User: The target is a bacterial HD-GYP domain-containing protein: MILKRPQKPKRVSLKGAVQINRNSYFVYADEGGKMFLKNGNDERLQKAVVKNMIALNPAISGLLKKYKIKPSIDTKTLKELTGGHMNETCNVAMGVYSSLSEAMRMEVDKGKIKEASMLHDLGKVLIPSKILNKPAKLNVKEREIMNIHSTLGYELLKTQNISAETLELIKYHHQNLKHTGYPELEESIYPSDIGVQIISISDKYSALRETRVYRRKLSRVEALLILYREVREGKIHPEVYNALVSYVTKTGI

The starting minibinder is: MSDKNAERIVKIAALELMEDEGLTEEQALEKVLRTVKGSKDPDNMKLYRVGKEVLKEVEERLAQ

A model of the two together, with the target as the first chain:
Amino acid sequence: MILKRPQKPKRVSLKGAVQINRNSYFVYADEGGKMFLKNGNDERLQKAVVKNMIALNPAISGLLKKYKIKPSIDTKTLKELTGGHMNETCNVAMGVYSSLSEAMRMEVDKGKIKEASMLHDLGKVLIPSKILNKPAKLNVKEREIMNIHSTLGYELLKTQNISAETLELIKYHHQNLKHTGYPELEESIYPSDIGVQIISISDKYSALRETRVYRRKLSRVEALLILYREVREGKIHPEVYNALVSYVTKTGI
Amino acid sequence: MSDKNAERIVKIAALELMEDEGLTEEQALEKVLRTVKGSKDPDNMKLYRVGKEVLKEVEERLAQ
């Protein structure tokens, strides 16, 4: 897919599916309402494209209205997401995948795991910055707003050339084996438990290993023991956890 | 917690102590064991038991 960035304020006409490149792309919509990521620094154009994209997706506009969120994309947040956390989660997810047994690897598609991990948090660009960057614990209402990011990411990408399997992994990457995560399951077709588990455990591990606004990063052992509690609770698949431990042991991450 | 993962976690903990505190492998493993010694948590009890086997293997290697 070839995308051109406009150089002046003018109508943008872009064709093709989003090419996922964590360093290069912002969200754009064409006249047909097809949405995609495009690298660009023109904030005014990006805001106009985002506003049109939101207007063309009733599920997104409905969610933003429900939670009284002003429809905008924070370009600083987009840059930070694509330059950091999603990349780290992807690296961990690919390591977990490679450390699984052959039988378990056959239950998932490597390419879809990579794609989902690179995109899993995209919906955070629509979460208000004061919630996303709060230097303290979120209250109940703020948590509810934060929790929509996985559904927002699904909706942002649903109109792109991205498989249903990848979209489901993105939507449900905060679910667990007890189904007590978010969002609630809506369909008789559930995304691969193993695929969701790979993305979920990798997201949690990378987050625990990162310095946070309100928390120091944790050591490898601290992170692994916290995640093991979820294994004991039946929320994390033991074989996916074993693969994470094996990968951390081998690489020291 | 499986014995295999307990072994891996003990080894990761020792590695972190070697990196952060400059301990030898034997010193790091001994500190890991002291940290979990006497714990009533079933996982810590397994870490202690398996950690003793890992330390024994290191001591045997050093004695060669």

Every structure and outcome here is a computed prediction, with nothing measured in a lab.

Give me a call on lysine in place of the binder's Arg8 and threonine in place of its Ile12: keep, cut, or indifferent?

Advisor: Cut; predicted binding worsens. Arg8 lies against the target's Val245 and Ser246, and Ile12 against its Arg220, Val221, Val248 and Thr249. The candidate cannot be placed reliably, so its contacts are unknown, though polar threonine may suit that largely nonpolar patch poorly.

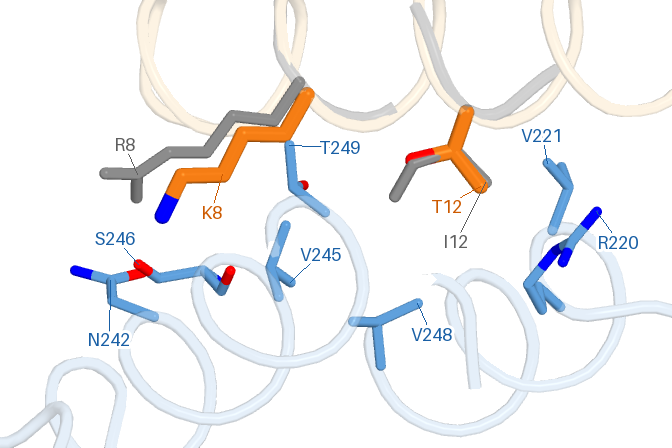
Lysine in place of Arg8 and threonine in place of Ile12, overlaid on the earlier pose near target Val221 and Val245, with old side chains gray, new ones orange and target residues blue. The close-ups each come from a single predicted structure, whose polar contacts are dashed; some don't hold up in repeat predictions, and the text doesn't count them.

User: Hypothetically, would lysine in place of Arg8, aspartate in place of Glu16 and alanine in place of Glu25 make this binder worse or better?

Advisor: Worse, by prediction. Glu16 forms a salt bridge with target Arg220 and hydrogen-bonds to the backbone there and at Val221, while Glu25 makes no lasting contact. The new pose is uncertain, and no single substitution can be blamed.

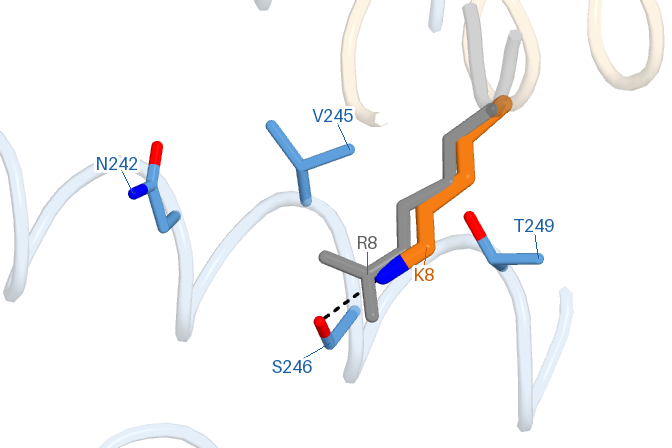
Lysine in place of Arg8, near target Val245 and Ser246.

User: Do leucine in place of Ile12 and tryptophan in place of Ala13 strengthen or weaken the complex?

Advisor: They strengthen it greatly in the predictions, and this becomes the working design. On the binder's first helix, Leu12 retains target Arg220, Val221 and Thr249 but leaves Val248. Trp13 rests on Val221, which alanine only grazes. Burying more nonpolar surface may help, though the two effects cannot be separated.

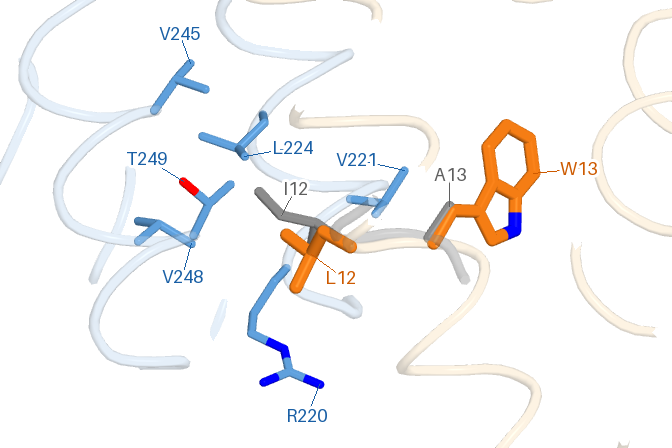
Leucine in place of Ile12 and tryptophan in place of Ala13, near target Arg220, Val221 and Thr249.

User: Keep, cut, or indifferent: methionine in place of Arg8, leucine in place of Glu19 and asparagine in place of Asp43?

Advisor: Cut; predicted binding worsens sharply. Glu19 and Asp43 pair with the target's Arg220 and Arg232 respectively. Neutral replacements cannot form those salt bridges, which may matter, but there is no dependable pose to check.

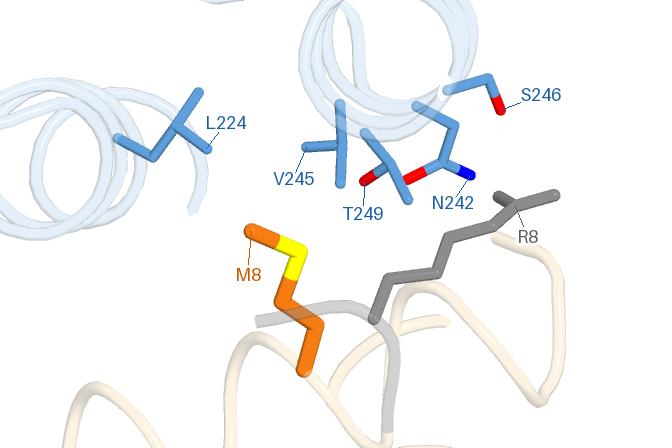
Methionine in place of Arg8, near target Val245, Ser246 and Thr249.

User: Would tyrosine in place of Trp13 and aspartate in place of Glu16 make binding worse or better?

Advisor: Much worse, as modelled. Tyr13 still meets target Val221. Asp16 keeps the salt bridge to target Arg220 but loses the hydrogen bonds to Ser219 and the neighbouring backbone, plausibly because its side chain is shorter.

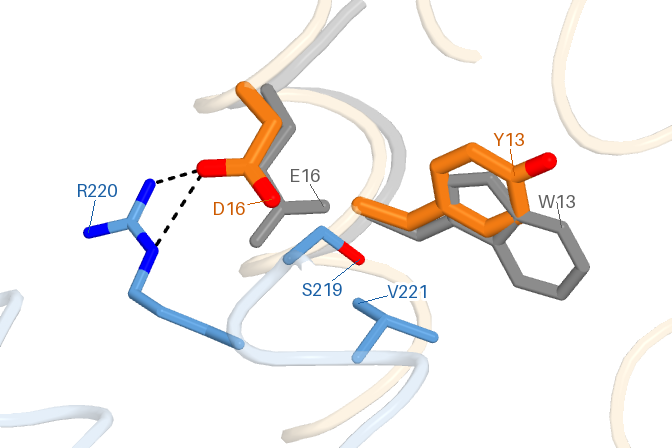
Tyrosine in place of Trp13 and aspartate in place of Glu16, near target Ser219, Arg220 and Val221.

User: Do isoleucine in place of Met1, tyrosine in place of Arg8 and methionine in place of Asp43 strengthen or weaken the complex?

Advisor: They are predicted to weaken it greatly. Ile1 loses the backbone hydrogen bond to target Tyr228, Tyr8 loses target Val245, and Met43 trades the salt bridge for contact with target Leu225. Any of these could contribute.

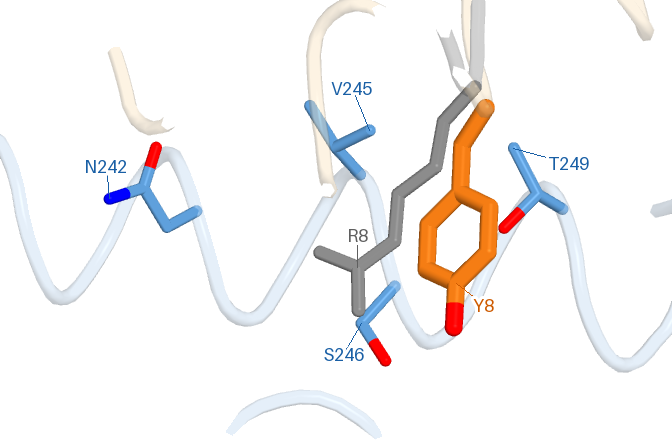
Tyrosine in place of Arg8, near target Ser246 and Thr249.

User: What is your call on phenylalanine in place of Asp43 alone?

Advisor: Cut; computed binding is far worse. On the binder's third helix, the ring keeps target Tyr228 and reaches Leu225, but the Arg232 salt bridge goes, and binder Ile9 loses Leu225. Lost charge pairing combined with added bulk may be responsible.

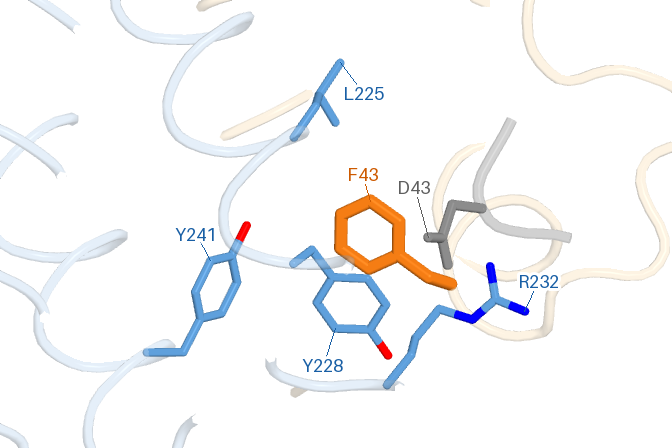
Phenylalanine in place of Asp43, near target Leu225, Tyr228 and Arg232.

User: Hypothetically, is the binder worse or better with aspartate in place of Glu16 and histidine in place of Glu19?

Advisor: Worse, the predictions say. Both glutamates pair with target Arg220. Asp16 holds that salt bridge without glutamate's hydrogen bonds, and His19 makes no stable contact, suggesting a looser hold on this part of the target.

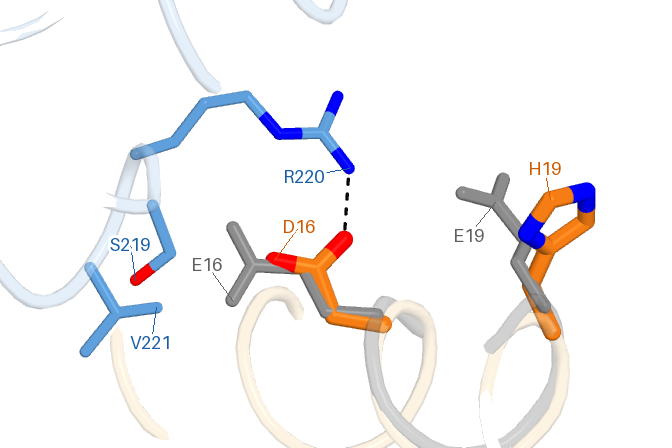
Aspartate in place of Glu16 and histidine in place of Glu19, near target Ser219 and Arg220.

User: Does tryptophan in place of Asp43 strengthen or weaken the complex?

Advisor: It weakens the modelled complex greatly. Like phenylalanine, it touches target Leu225 and Tyr228 and forfeits the salt bridge. Binder Ile9 shifts from target Leu225 to Val245, which may reflect crowding by the ring.

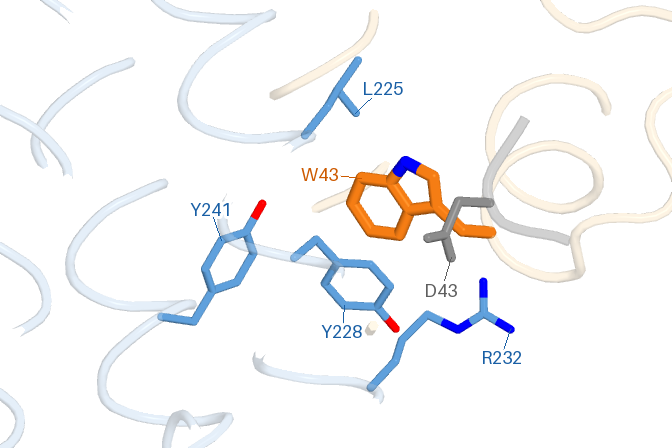
Tryptophan in place of Asp43, near target Leu225, Tyr228 and Arg232.

User: Give me a call on leucine in place of Asn5 with tryptophan in place of Leu12.

Advisor: Cut; expected binding falls steeply. Asn5 hydrogen-bonds to target Asn242, and Leu12 fits among target Arg220, Val221 and Thr249. Tryptophan may overfill that space, but with paired substitutions and no trustworthy pose, this is a guess.

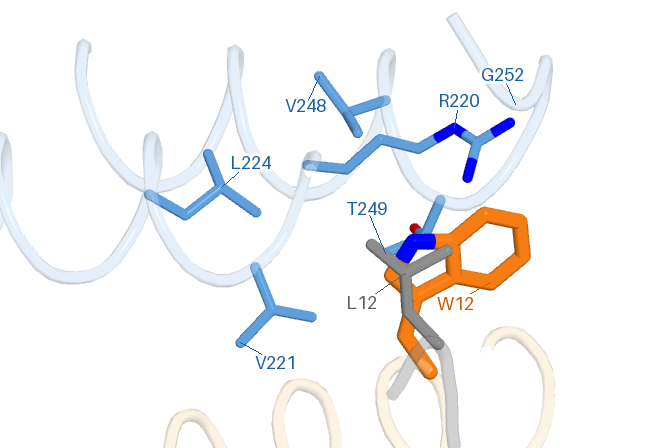
Tryptophan in place of Leu12, near target Arg220, Val221 and Thr249.

User: Would glutamine in place of Arg8, valine in place of Leu12 and aspartate in place of Glu16 leave binding worse or better?

Advisor: Far worse, by prediction. Gln8 keeps target Val245 but loses Ser246 and Thr249, and binder Asn5 and Ile9 also lose packing. Val12 keeps leucine's partners, and this time Asp16 retains the hydrogen bonds, so reduced packing may explain more.

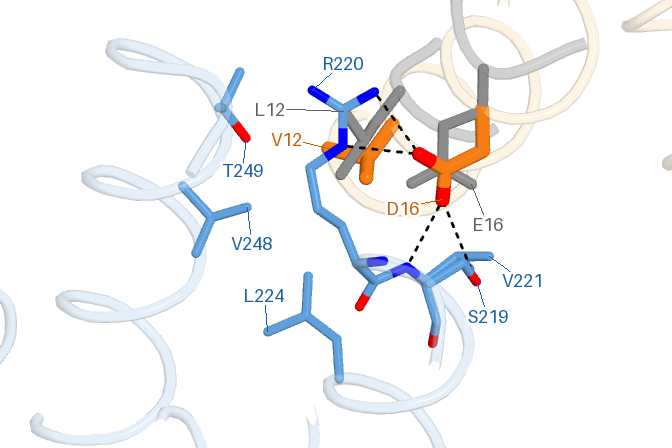
Valine in place of Leu12 and aspartate in place of Glu16, near target Ser219, Arg220 and Thr249.

User: Is the complex stronger or weaker with isoleucine in place of Met1, aspartate in place of Glu16 and alanine in place of Pro42?

Advisor: Much weaker, as computed. Ile1 preserves the contacts with target Tyr228, but Asp16 is left with only its salt bridge, and Ala42 lacks proline's contact with target Arg232. Those losses seem the likelier causes.

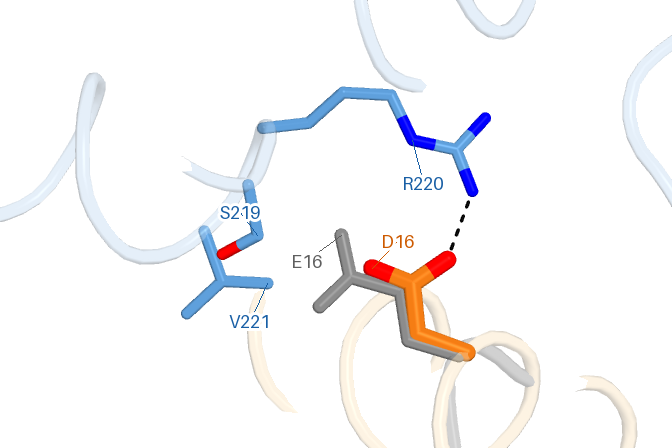
Aspartate in place of Glu16 near target Ser219 and Arg220, with the old binder overlaid on the new pose.

User: Keep, cut, or indifferent: serine in place of Asn5, valine in place of Ile9 and tyrosine in place of Leu12?

Advisor: Cut; predicted binding worsens greatly. The substitutions shorten side chains that meet target Asn242 and Leu225 and put a ring where leucine fits. No reliable pose emerges, so contacts cannot settle the cause.

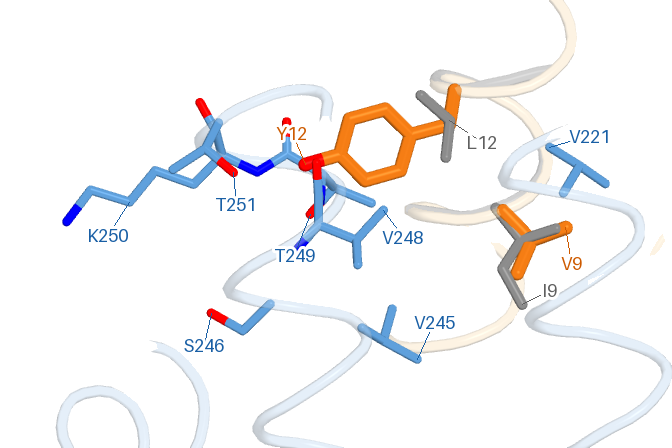
Valine in place of Ile9 and tyrosine in place of Leu12, overlaid on the earlier pose near target Val221, Val245 and Thr249.

User: Would valine in place of Met1 and threonine in place of Arg8 make the binder worse or better?

Advisor: Much worse in the predictions. Val1 maintains the contacts with target Tyr228. Thr8 reaches only target Val245, and binder Leu12 loses target Thr249, suggesting that arginine's length helps span this helix.

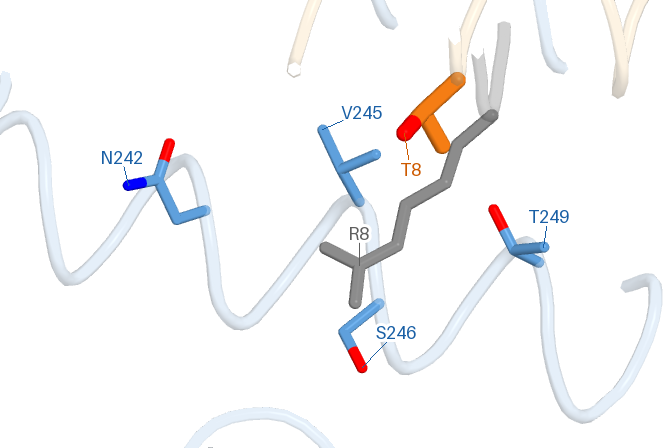
Threonine in place of Arg8, near target Val245, Ser246 and Thr249.

User: Does leucine in place of Asn5 alone strengthen or weaken the complex?

Advisor: It strengthens the predicted complex greatly and joins the working design. Leu5 gives up the hydrogen bond to target Asn242, keeps Val245 and gains Tyr228 and Tyr241, whose rings probably suit a nonpolar neighbour. Binder Arg8 trades some packing for a hydrogen bond to target Ser246. This also points to Trp12 as the trouble in the earlier pairing.

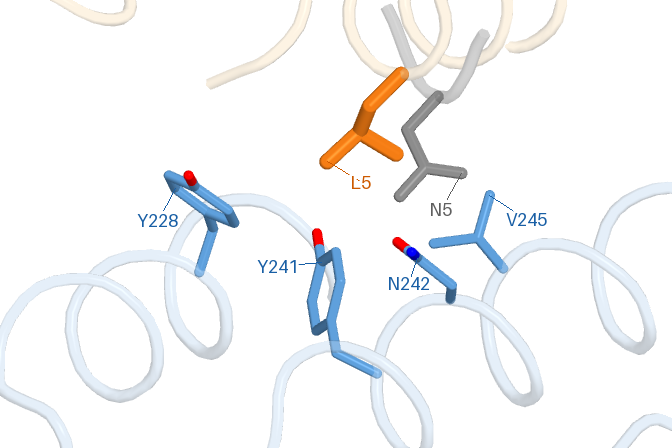
Leucine in place of Asn5, near target Tyr228, Tyr241 and Val245.

User: What is the call on tryptophan in place of Leu47?

Advisor: Cut; modelled binding is far worse. Trp47 settles against target Leu225, which leucine only brushes, but binder Ile9 loses that residue, and Leu5 and Asp43 lose target Tyr228. Despite gains elsewhere, the large ring may disturb the fit.

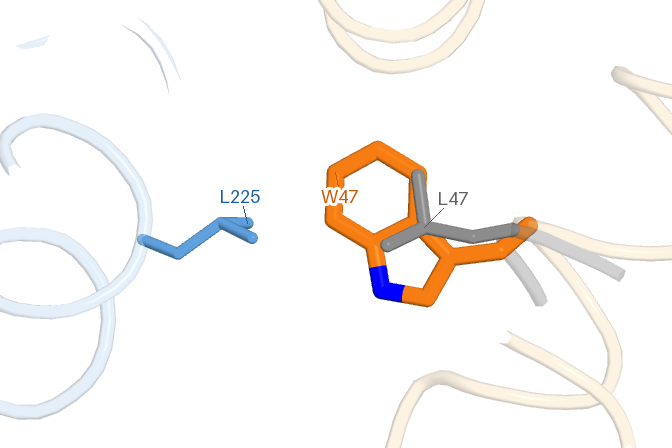
Tryptophan in place of Leu47, beside target Leu225.

User: Hypothetically, would threonine in place of Leu5, valine in place of Asp43 and phenylalanine in place of Leu47 make binding worse or better?

Advisor: Better, by prediction, and all three enter the working design. Thr5 leaves the target's tyrosines but restores the hydrogen bond to its Asn242. Val43 still touches target Tyr228 and Arg232 without a salt bridge, and Phe47 lies against target Leu225. Improved packing may offset the losses, but no substitution can be credited alone.

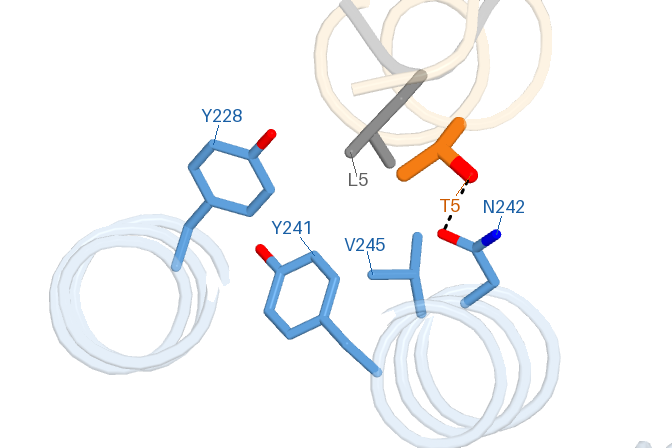
Threonine in place of Leu5, near target Asn242 and Val245.

User: Does lysine in place of Leu15 strengthen or weaken the complex?

Advisor: Neither; predicted binding is about the same, so the working design stands. Neither side chain engages the target consistently, which probably explains it.

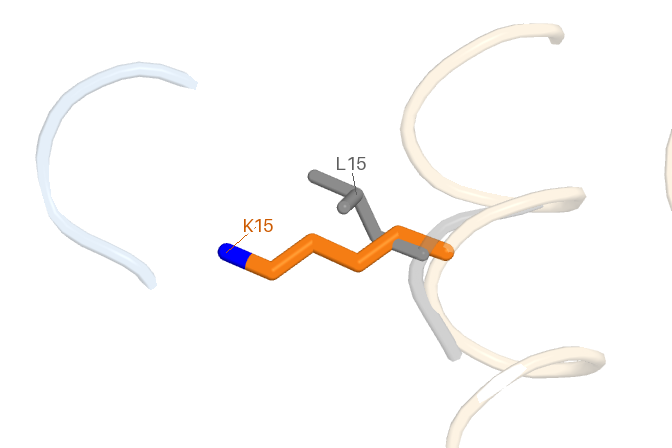
Lysine in place of Leu15, with no target residue close enough to draw.

User: Which design comes out best overall?

Advisor: The one carrying Thr5, Leu12, Trp13, Val43 and Phe47, predicted to bind far better than the start: MSDKTAERIVKLWALELMEDEGLTEEQALEKVLRTVKGSKDPVNMKFYRVGKEVLKEVEERLAQ

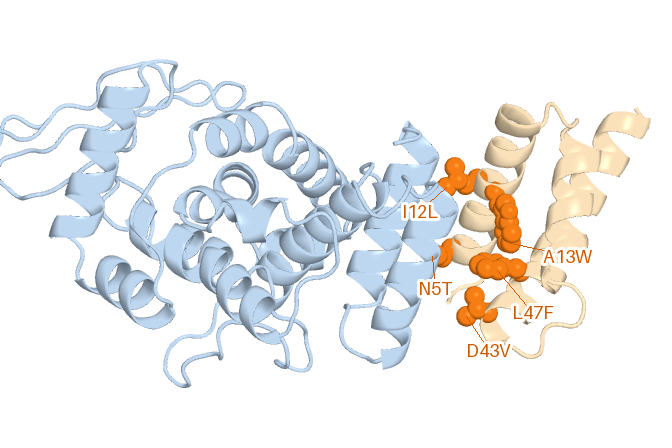
The whole final complex, with the target pale blue, the binder pale orange and side chains that differ from the start as orange spheres.

User: What does this target want from a binder?

Advisor: The predictions favor glutamates at binder positions 16 and 19 facing target Arg220, with Glu16 also reaching the backbone there. They favor Leu12 and Trp13 together over target Val221, and a long Arg8 along target Val245, Ser246 and Thr249. Binder position 5 can use leucine against the target's tyrosines or, alongside Val43 and Phe47, threonine hydrogen-bonded to target Asn242. In the best design, Met1 and Val43 cover target Tyr228, Phe47 covers target Leu225, and Asp41 pairs with target Arg232.

The predictions disfavor large rings at binder position 43 and tryptophan at 47. Aromatics at 12, aspartate at 16 and replacements for Arg8 also fare poorly, though each appears only alongside other substitutions.